Client: The target is exodeoxyribonuclease III from Betaproteobacteria: MPKIVSANLNGIRSAAKKGFFEWLQKEAPDFVCVQELKAQAADMTEDFLAPAGYVGHFHYAQKKGYSGVGVYSRRQPDSVRIGFGNTEFDDEGRYVECDYGDLTVISVFGRSCCWLF

My starting nanobody is: EVQLVESGGGLVQPGGSLRLSCAASGRTSSIYAAGWYRQAPGKGRELVAGIRWSSGDTGYADSVKGRFTISRDNAKNTLYLQMNSLRPEDTAVYYCAFLFVSGAEFGEIIELYWGQGTLVTVSS

This is the structural model for those sequences.
């Protein structure tokens, strides 16, 4: 069974300073859902986007310093869906779905990961 | 490291009862929630029942409402599923799942753990 973790970061830049990426390397989960990025694409460094051994997929809010979710994984997904498909709800960066064929991992609005086998 | 040990599966006739247990050990972090899933041959894994650990609030799949009861023992870190009025379509491997919550410097972490599964066969 894969090791799956959900983490509410309360800001990815703050979490980085507090050791999140060191924890990621040490614990090495297969999938990590993150919530509360509080960053936009322009705020994301290469180390945040693709930490060693991981690929990342994110949904950012339009508002700076607000919301945002993502999935880090050790393998490339077959497909990625960003947002619910409704622009009214998608302005707040609440949904990323990564499909790996044998399972689907979803990071959503301050909740634990959802997955399907 | 967390270990989850399921027990209580077996062969039973239709209309019979079984009680599944799942004991969690090896971890001191708080249990956030736990539940039972099942997977029949050739089918996907489906949620059967869930319980919020602190409140005791429960939820059930429609197919088992009124027949199955989920419960827990906080002192033993043990999850239970009482299955009554069993039917052939309840035949599956039953898995327990635990969500553990902990705090880290950078935020709140919730981790999912699965048991190895216990086979339930309902047949004449």
């Amino acid at each position: 069974m894969p090791k799956i973790v959900s983490a509410n970061l309360n800001g990815i830049r703050s979490a980085a300073k507090k050791g999140f990426f060191e924890w990621l390397q040490k614990e090495a989960p297969d999938f990590v859902c993150v919530q509360e990025l509080k960053a936009q694409a322009a705020d994301m460094t290469e180390d945040f986007l693709a930490p060693a051994g991981y690929v990342g997929h994110f949904h950012y809010a339009q508002k700076k310093g607000y919301s945002g979710v993502g999935v880090y994984s050790r393998r490339q997904p077959d497909s990625v869906r960003i947002g619910f498909g409704n622009t009214e709800f998608d302005d707040e960066g609440r949904y990323v779905e990564c499909d790996y064929g044998d399972l689907t991992v979803i990071s959503v609005f301050g909740r634990s990961c959802c997955w399907l086998f | 490291e967390v270990q989850l040990v399921e027990s209580g599966g077996g062969l039973v006739q239709p209309g019979g009862s079984l009680r599944l247990s799942c004991a969690a050990s090896g971890r001191t972090s708080s249990i956030y929630a736990a539940g039972w899933y099942r997977q029949a041959p050739g089918k996907g894994r489906e949620l059967v029942a869930g319980i919020r650990w602190s409140s005791g609030d429960t939820g059930y799949a429609d197919s088992v409402k009124g027949r199955f009861t989920i419960s827990r023992d906080n002192a033993k870190n043990t999850l239970y599923l009482q299955m009554n009025s069993l039917r052939p379509e309840d035949t599956a491997v039953y898995y327990c799942a635990f969500l553990f919550v902990s705090g880290a410097e950078f935020g709140e972490i919730i981790e999912l753990y699965w048991g190895q599964g216990t086979l339930v066969t309902v047949s004449s």

How does it sit?

Consultant: The structures and binding effects here all come from computation, not experiment. Numbering runs sequentially along each chain.

The binder's CDR3 loop lies along a target strand, with Glu108, Ile110 and Leu112 making backbone hydrogen bonds to target Asn8, Ser6 and Ile4. Binder Phe106 nestles among the target's helical residues Ala15, Lys18, Phe20 and Trp23. Binder Glu105, Ile109 and Glu111 meet target Lys18, Trp23 and Val5 respectively, while framework Arg45 and Trp114 rest against target Met1 and Phe117.

Client: What do F106G, I109L and L112Q together do to the strength of the complex?

Consultant: They weaken it greatly in the prediction, so the starting design stays. No reliable binding arrangement emerges. Glycine removes the ring that met the target's helical patch, and glutamine puts a polar group beside target Trp115. Either could cost hydrophobic packing.

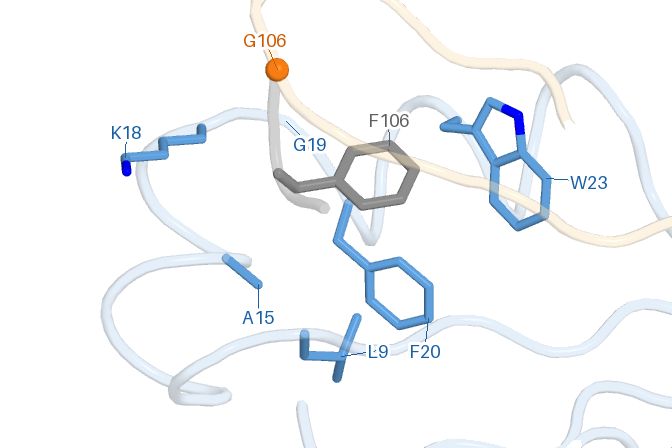
F106G laid onto the earlier pose near target Ala15, Lys18, Phe20 and Trp23, with the old side chain gray, the new orange and target residues blue. These views use one predicted model apiece and draw its polar contacts as dashes; some don't hold up in repeat predictions, and the text doesn't count them.

Client: Is the F106W, I109V, E111Y variant better, worse or the same?

Consultant: Predicted to be worse, and it is set aside. All three original residues touched the target, at the helical patch or Val5. The replacements can still offer hydrophobic surface, but their placement is too uncertain to explain the decline.

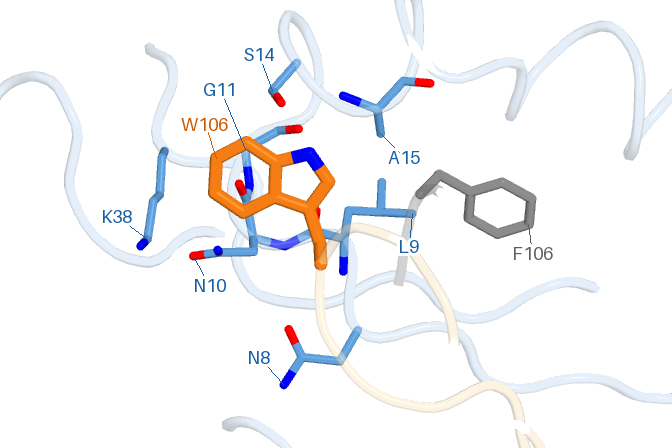
F106W laid onto the earlier pose, with target Asn8, Leu9 and Ala15.

Client: Before I order E105L, F106Y and I109L, do they hurt binding?

Consultant: Yes, predicted binding suffers badly. The original side chains lay against the target's helical patch, including Lys18 and Trp23. Reshaping them together may spoil that fit, though there is no dependable pose to show it.

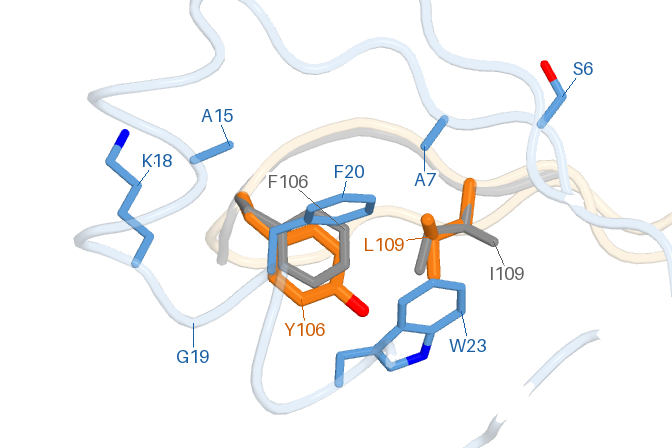
F106Y and I109L, with target Lys18, Phe20 and Trp23.

Client: What would you anticipate from F106W, E108L and I110T?

Consultant: A decline in computed binding, so we keep the start. Binder Trp106 retains the old contacts and adds target Ala7 and Leu9, while the backbone bonds to target Asn8 and Ser6 survive. The contacts don't explain this loss.

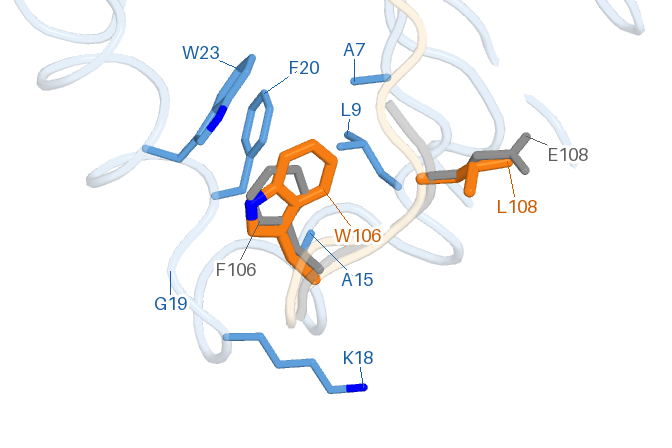
F106W and E108L, with target Ala7, Leu9, Phe20 and Trp23.

Client: What does L99W alone do to the complex?

Consultant: It strengthens it in the model and becomes the best design so far. Leu99, in CDR3, had no steady contact, whereas tryptophan reaches target Ile4 and Cys114. Binder Phe106 also picks up target Leu9. The broad indole ring probably spans a gap that leucine cannot fill.

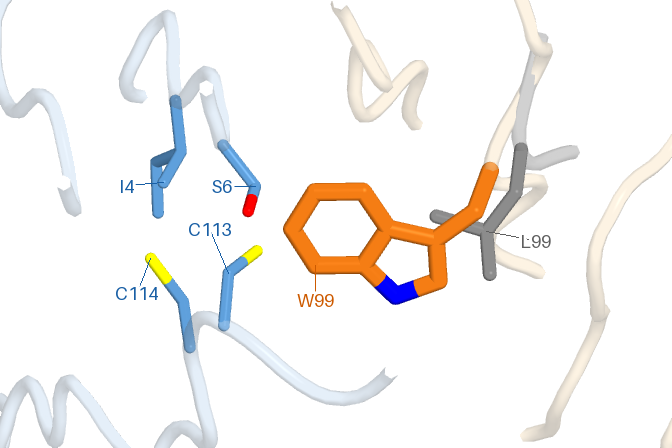
L99W, with target Ile4, Ser6, Cys113 and Cys114.

Client: Is adding A97Y, E105D and G107M better, worse or the same?

Consultant: Better, by prediction, and all three carry forward. Binder Tyr97 finds target Trp115, where alanine had no stable partner. Gly107 only grazed target Asn8, but methionine's flexible, nonpolar chain settles against target Leu9, Ala15 and Phe20. Asp105 gives up a faint contact with target Lys18.

The pose shifts: binder Trp99 gains target Val5, Phe106 leaves target Leu9 and Ala15, and Glu108 loses its backbone bond. The new packing plausibly outweighs those losses, though no single change can take the credit.

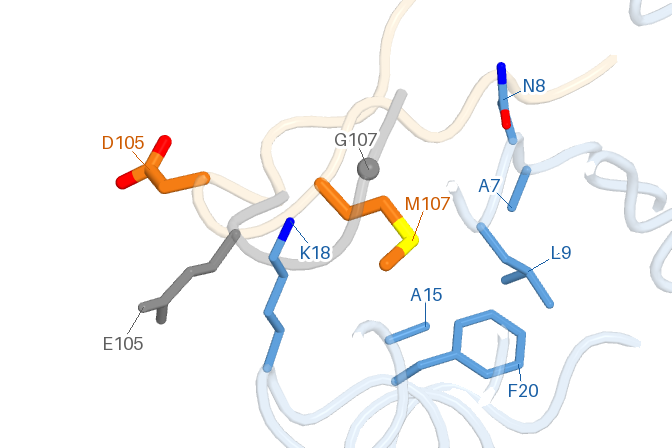
G107M and E105D, with target Leu9, Ala15, Lys18 and Phe20.

Client: Would A104R, I109L and I110A hurt?

Consultant: Yes, modelled binding suffers, so they are dropped. Binder Arg104 forms a salt bridge with target Glu27, and Leu109 adds target Ala7. However, Ala110 keeps only the backbone bond to target Ser6, and Glu111 loses target Val5. Looser packing along the strand may outweigh the gains.

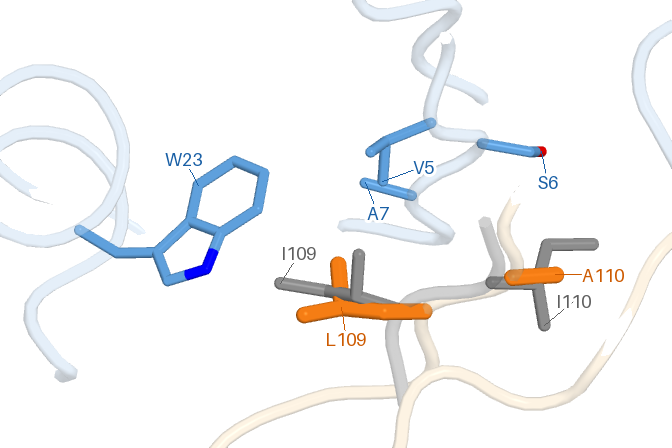
I109L and I110A, with target Val5, Ser6, Ala7 and Trp23.

Client: What should I expect from I110V, L112Y and Y113L?

Consultant: A steep predicted decline. Binder Ile110 and Leu112 held the target strand through both backbone and packing contacts, while Tyr113 merely brushed target Met1. The changes may disturb that pairing, but the variant cannot be placed with confidence.

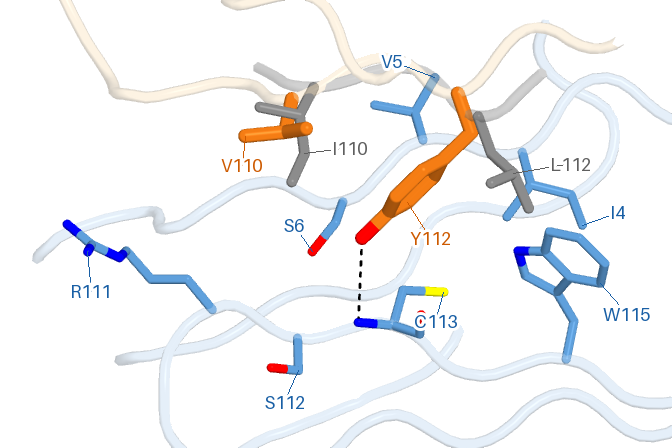
L112Y and I110V, with target Ile4, Ser6 and Trp115.

Client: How do W99Q, A104S and L112R affect the complex?

Consultant: They are expected to weaken it sharply. Binder Trp99 lay against target Val5, Ser6, Cys113 and Trp115, and Leu112 against target Ile4 and Trp115. Polar or charged replacements probably suit this largely nonpolar surface poorly, although no trustworthy pose confirms it.

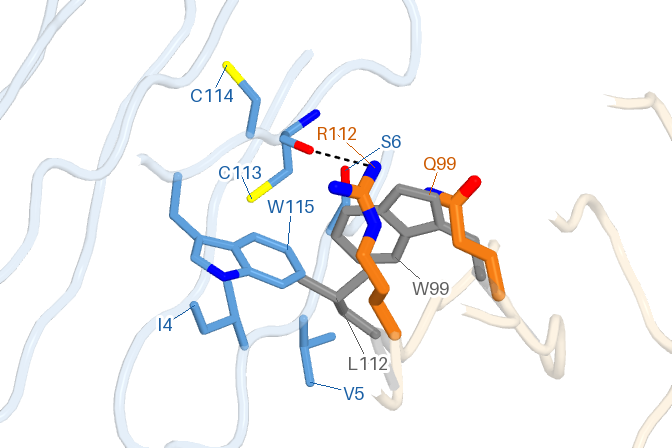
W99Q and L112R, with target Ile4, Val5, Cys113 and Trp115.

Client: How does W99D, A104S, M107G compare with the best design so far?

Consultant: Far worse, as computed. Binder Asp99 and Ser104 make no lasting contact, and Gly107 only skims target Asn8. Ile110 also loses its packing against target Ser6. Stripping large hydrophobic side chains from two separate patches is the likely cost.

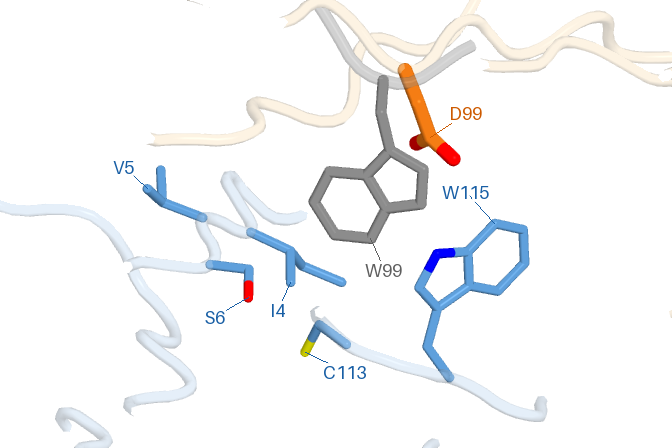
W99D, with target Val5, Ser6, Cys113 and Trp115.

Client: Before W99D, M107G and L112R go on the order sheet, do they hurt?

Consultant: Yes, predicted binding falls. The packing from binder Trp99 and Met107 disappears again, and the pose shifts. Arg112 keeps the backbone bond to target Ile4 and adds a hydrogen bond to the backbone of target Cys114, which may soften the loss.

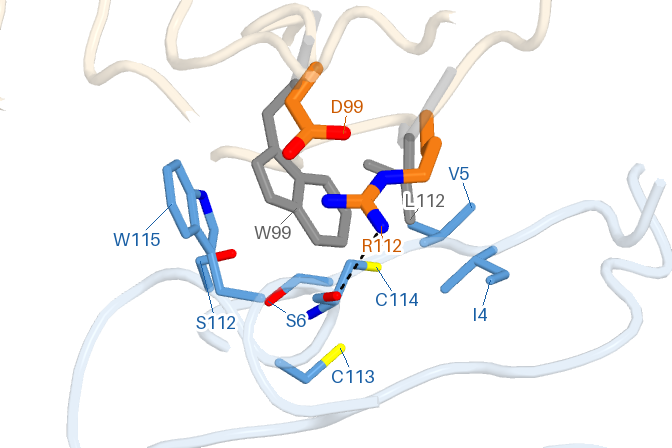
W99D and L112R, with target Ile4, Ser112 and Cys114.

Client: What outcome would you anticipate for W99Y, F106Y and I110K?

Consultant: A large decline in the model. In a shifted pose, binder Tyr99 trades tryptophan's packing for contact with target Ser112 and hydrogen bonds to the backbone of target Cys113 and Cys114. Tyr106 bonds to the backbone of target Lys18 but leaves target Gly19, Phe20 and Trp23. Lys110 still holds target Ser6. The added hydrogen bonds apparently cannot replace the lost nonpolar contact.

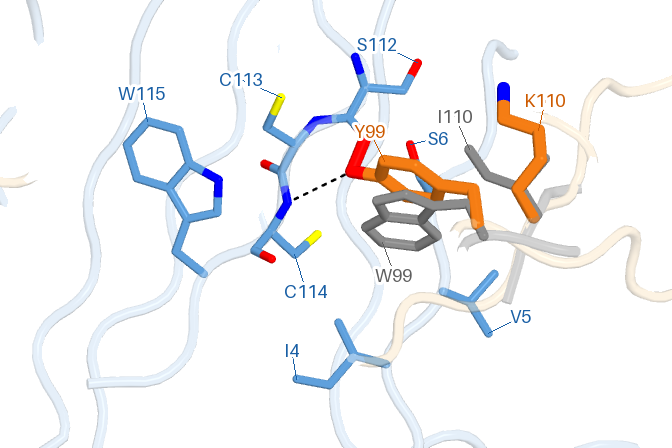
W99Y and I110K, with target Ser6, Ser112, Cys113 and Cys114.

Client: What do R52Q, V101P and S102T do to its strength?

Consultant: They raise it in the prediction, making this the best design so far. Binder Thr102, with its extra methyl group, meets target Trp23, which serine did not, and Ile109 gains target Phe20. Binder positions 52, in CDR2, and 101 have no steady contact before or after. Proline may stiffen CDR3 helpfully, but this step doesn't separate the three effects.

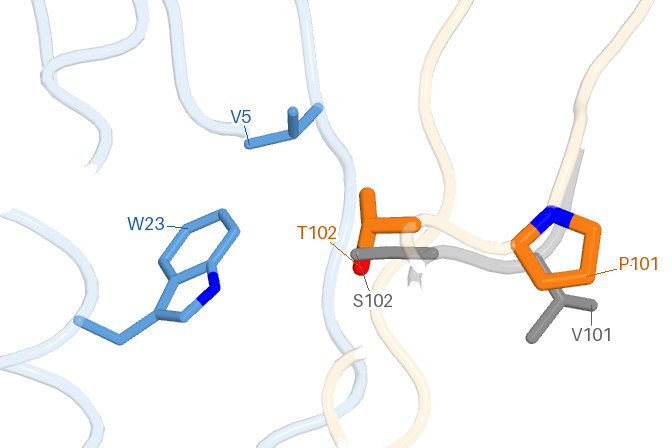
S102T and V101P, with target Val5 and Trp23.

Client: Is Y32T, T102V, L112W better, worse or the same?

Consultant: Much worse, by prediction, so it isn't kept. Binder Val102 has only a glancing contact with target Trp23, and Thr32, in CDR1, loses a slight one with target Ser112. Trp112 retains target Ile4 and adds target Leu116. These modest differences don't account well for so large a drop.

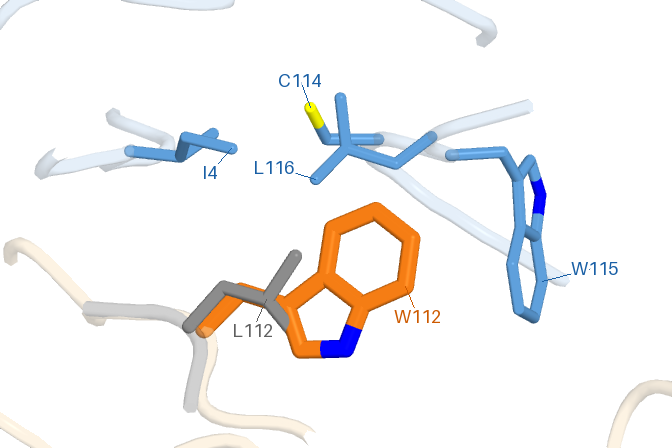
L112W, with target Ile4, Trp115 and Leu116.

Client: Would Q52R, W99L and D105E harm binding?

Consultant: Yes, computed binding suffers severely. Binder positions 52 and 105 lack steady contacts either way. Leu99 loses tryptophan's hold on target Val5, Ser6 and Cys113, and Ile110 no longer packs against target Ser6, so W99L is the main suspect.

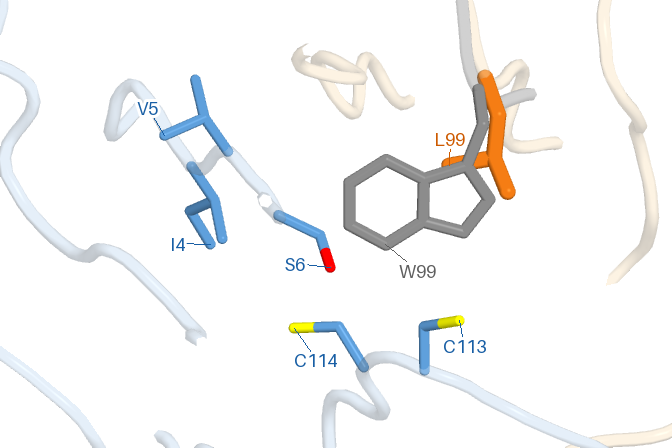
W99L, with target Val5, Ser6 and Cys113.

Client: And what would you expect from W99L by itself?

Consultant: A large predicted decline, this time attributable to one change. Leucine retains only target Cys113, while binder Ile109 loses target Phe20 and Ile110 loses its packing with target Ser6. Tryptophan seems both to fill its own site and to help seat the rest of the loop.

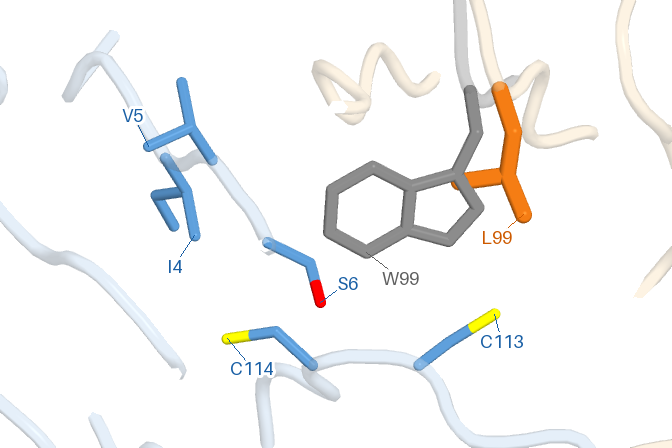
W99L, with target Ile4, Val5, Ser6 and Cys113.

Client: What do W99L, T102S and M107G do to the complex?

Consultant: They weaken it greatly in the model. All three smaller side chains give up their packing, and the pose shifts. Binder Phe106 returns to target Leu9 and Ala15, and Glu108 regains its backbone bond, but Ile109 loses target Val5 and Phe20. The rearrangement apparently cannot make up for the missing bulk.

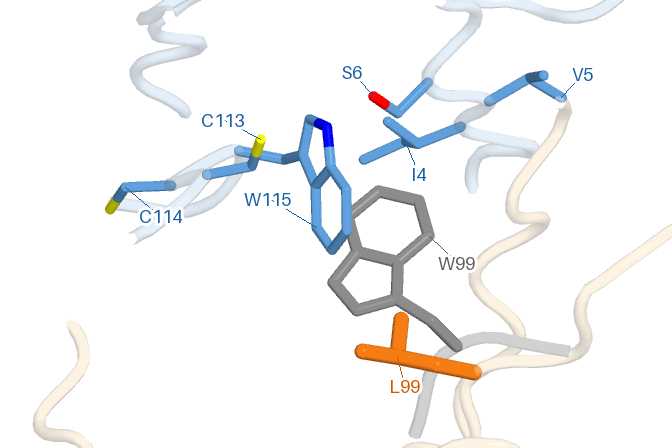
W99L, with target Val5, Ser6, Cys113 and Trp115.

Client: Which design comes out best overall?

Consultant: The one carrying R52Q, A97Y, L99W, V101P, S102T, E105D and G107M. It is predicted to bind far better than the start, with a confidently modelled interface: EVQLVESGGGLVQPGGSLRLSCAASGRTSSIYAAGWYRQAPGKGRELVAGIQWSSGDTGYADSVKGRFTISRDNAKNTLYLQMNSLRPEDTAVYYCYFWFPTGADFMEIIELYWGQGTLVTVSS

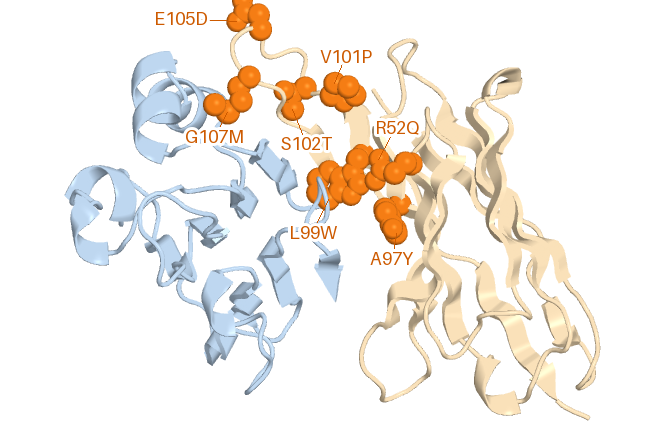
The whole final complex, with the target pale blue, the binder pale orange and side chains that differ from the start as orange spheres.

Client: So what does this target want from a binder?

Consultant: The predictions favor a CDR3 that pairs with the target strand and surrounds it with hydrophobic packing. Binder Ile110 and Leu112 supply backbone bonds and aliphatic contact at target Ser6 and Ile4, supported by Glu111 and framework Arg45 and Trp114.

The clearest preference is tryptophan at binder position 99, against target Val5, Ser6 and Cys113. Around target Phe20 and Trp23, the favored binder set is aromatic Phe106, flexible Met107, branched Ile109 and small Thr102, though that evidence comes from grouped changes.

The predictions argue against smaller or polar residues at binder position 99 and glycine at 107. Every combination altering binder 106, 109, 110 or 112 also fares worse, even with similar side chains. Avoid trading snug nonpolar packing for an extra hydrogen bond or salt bridge.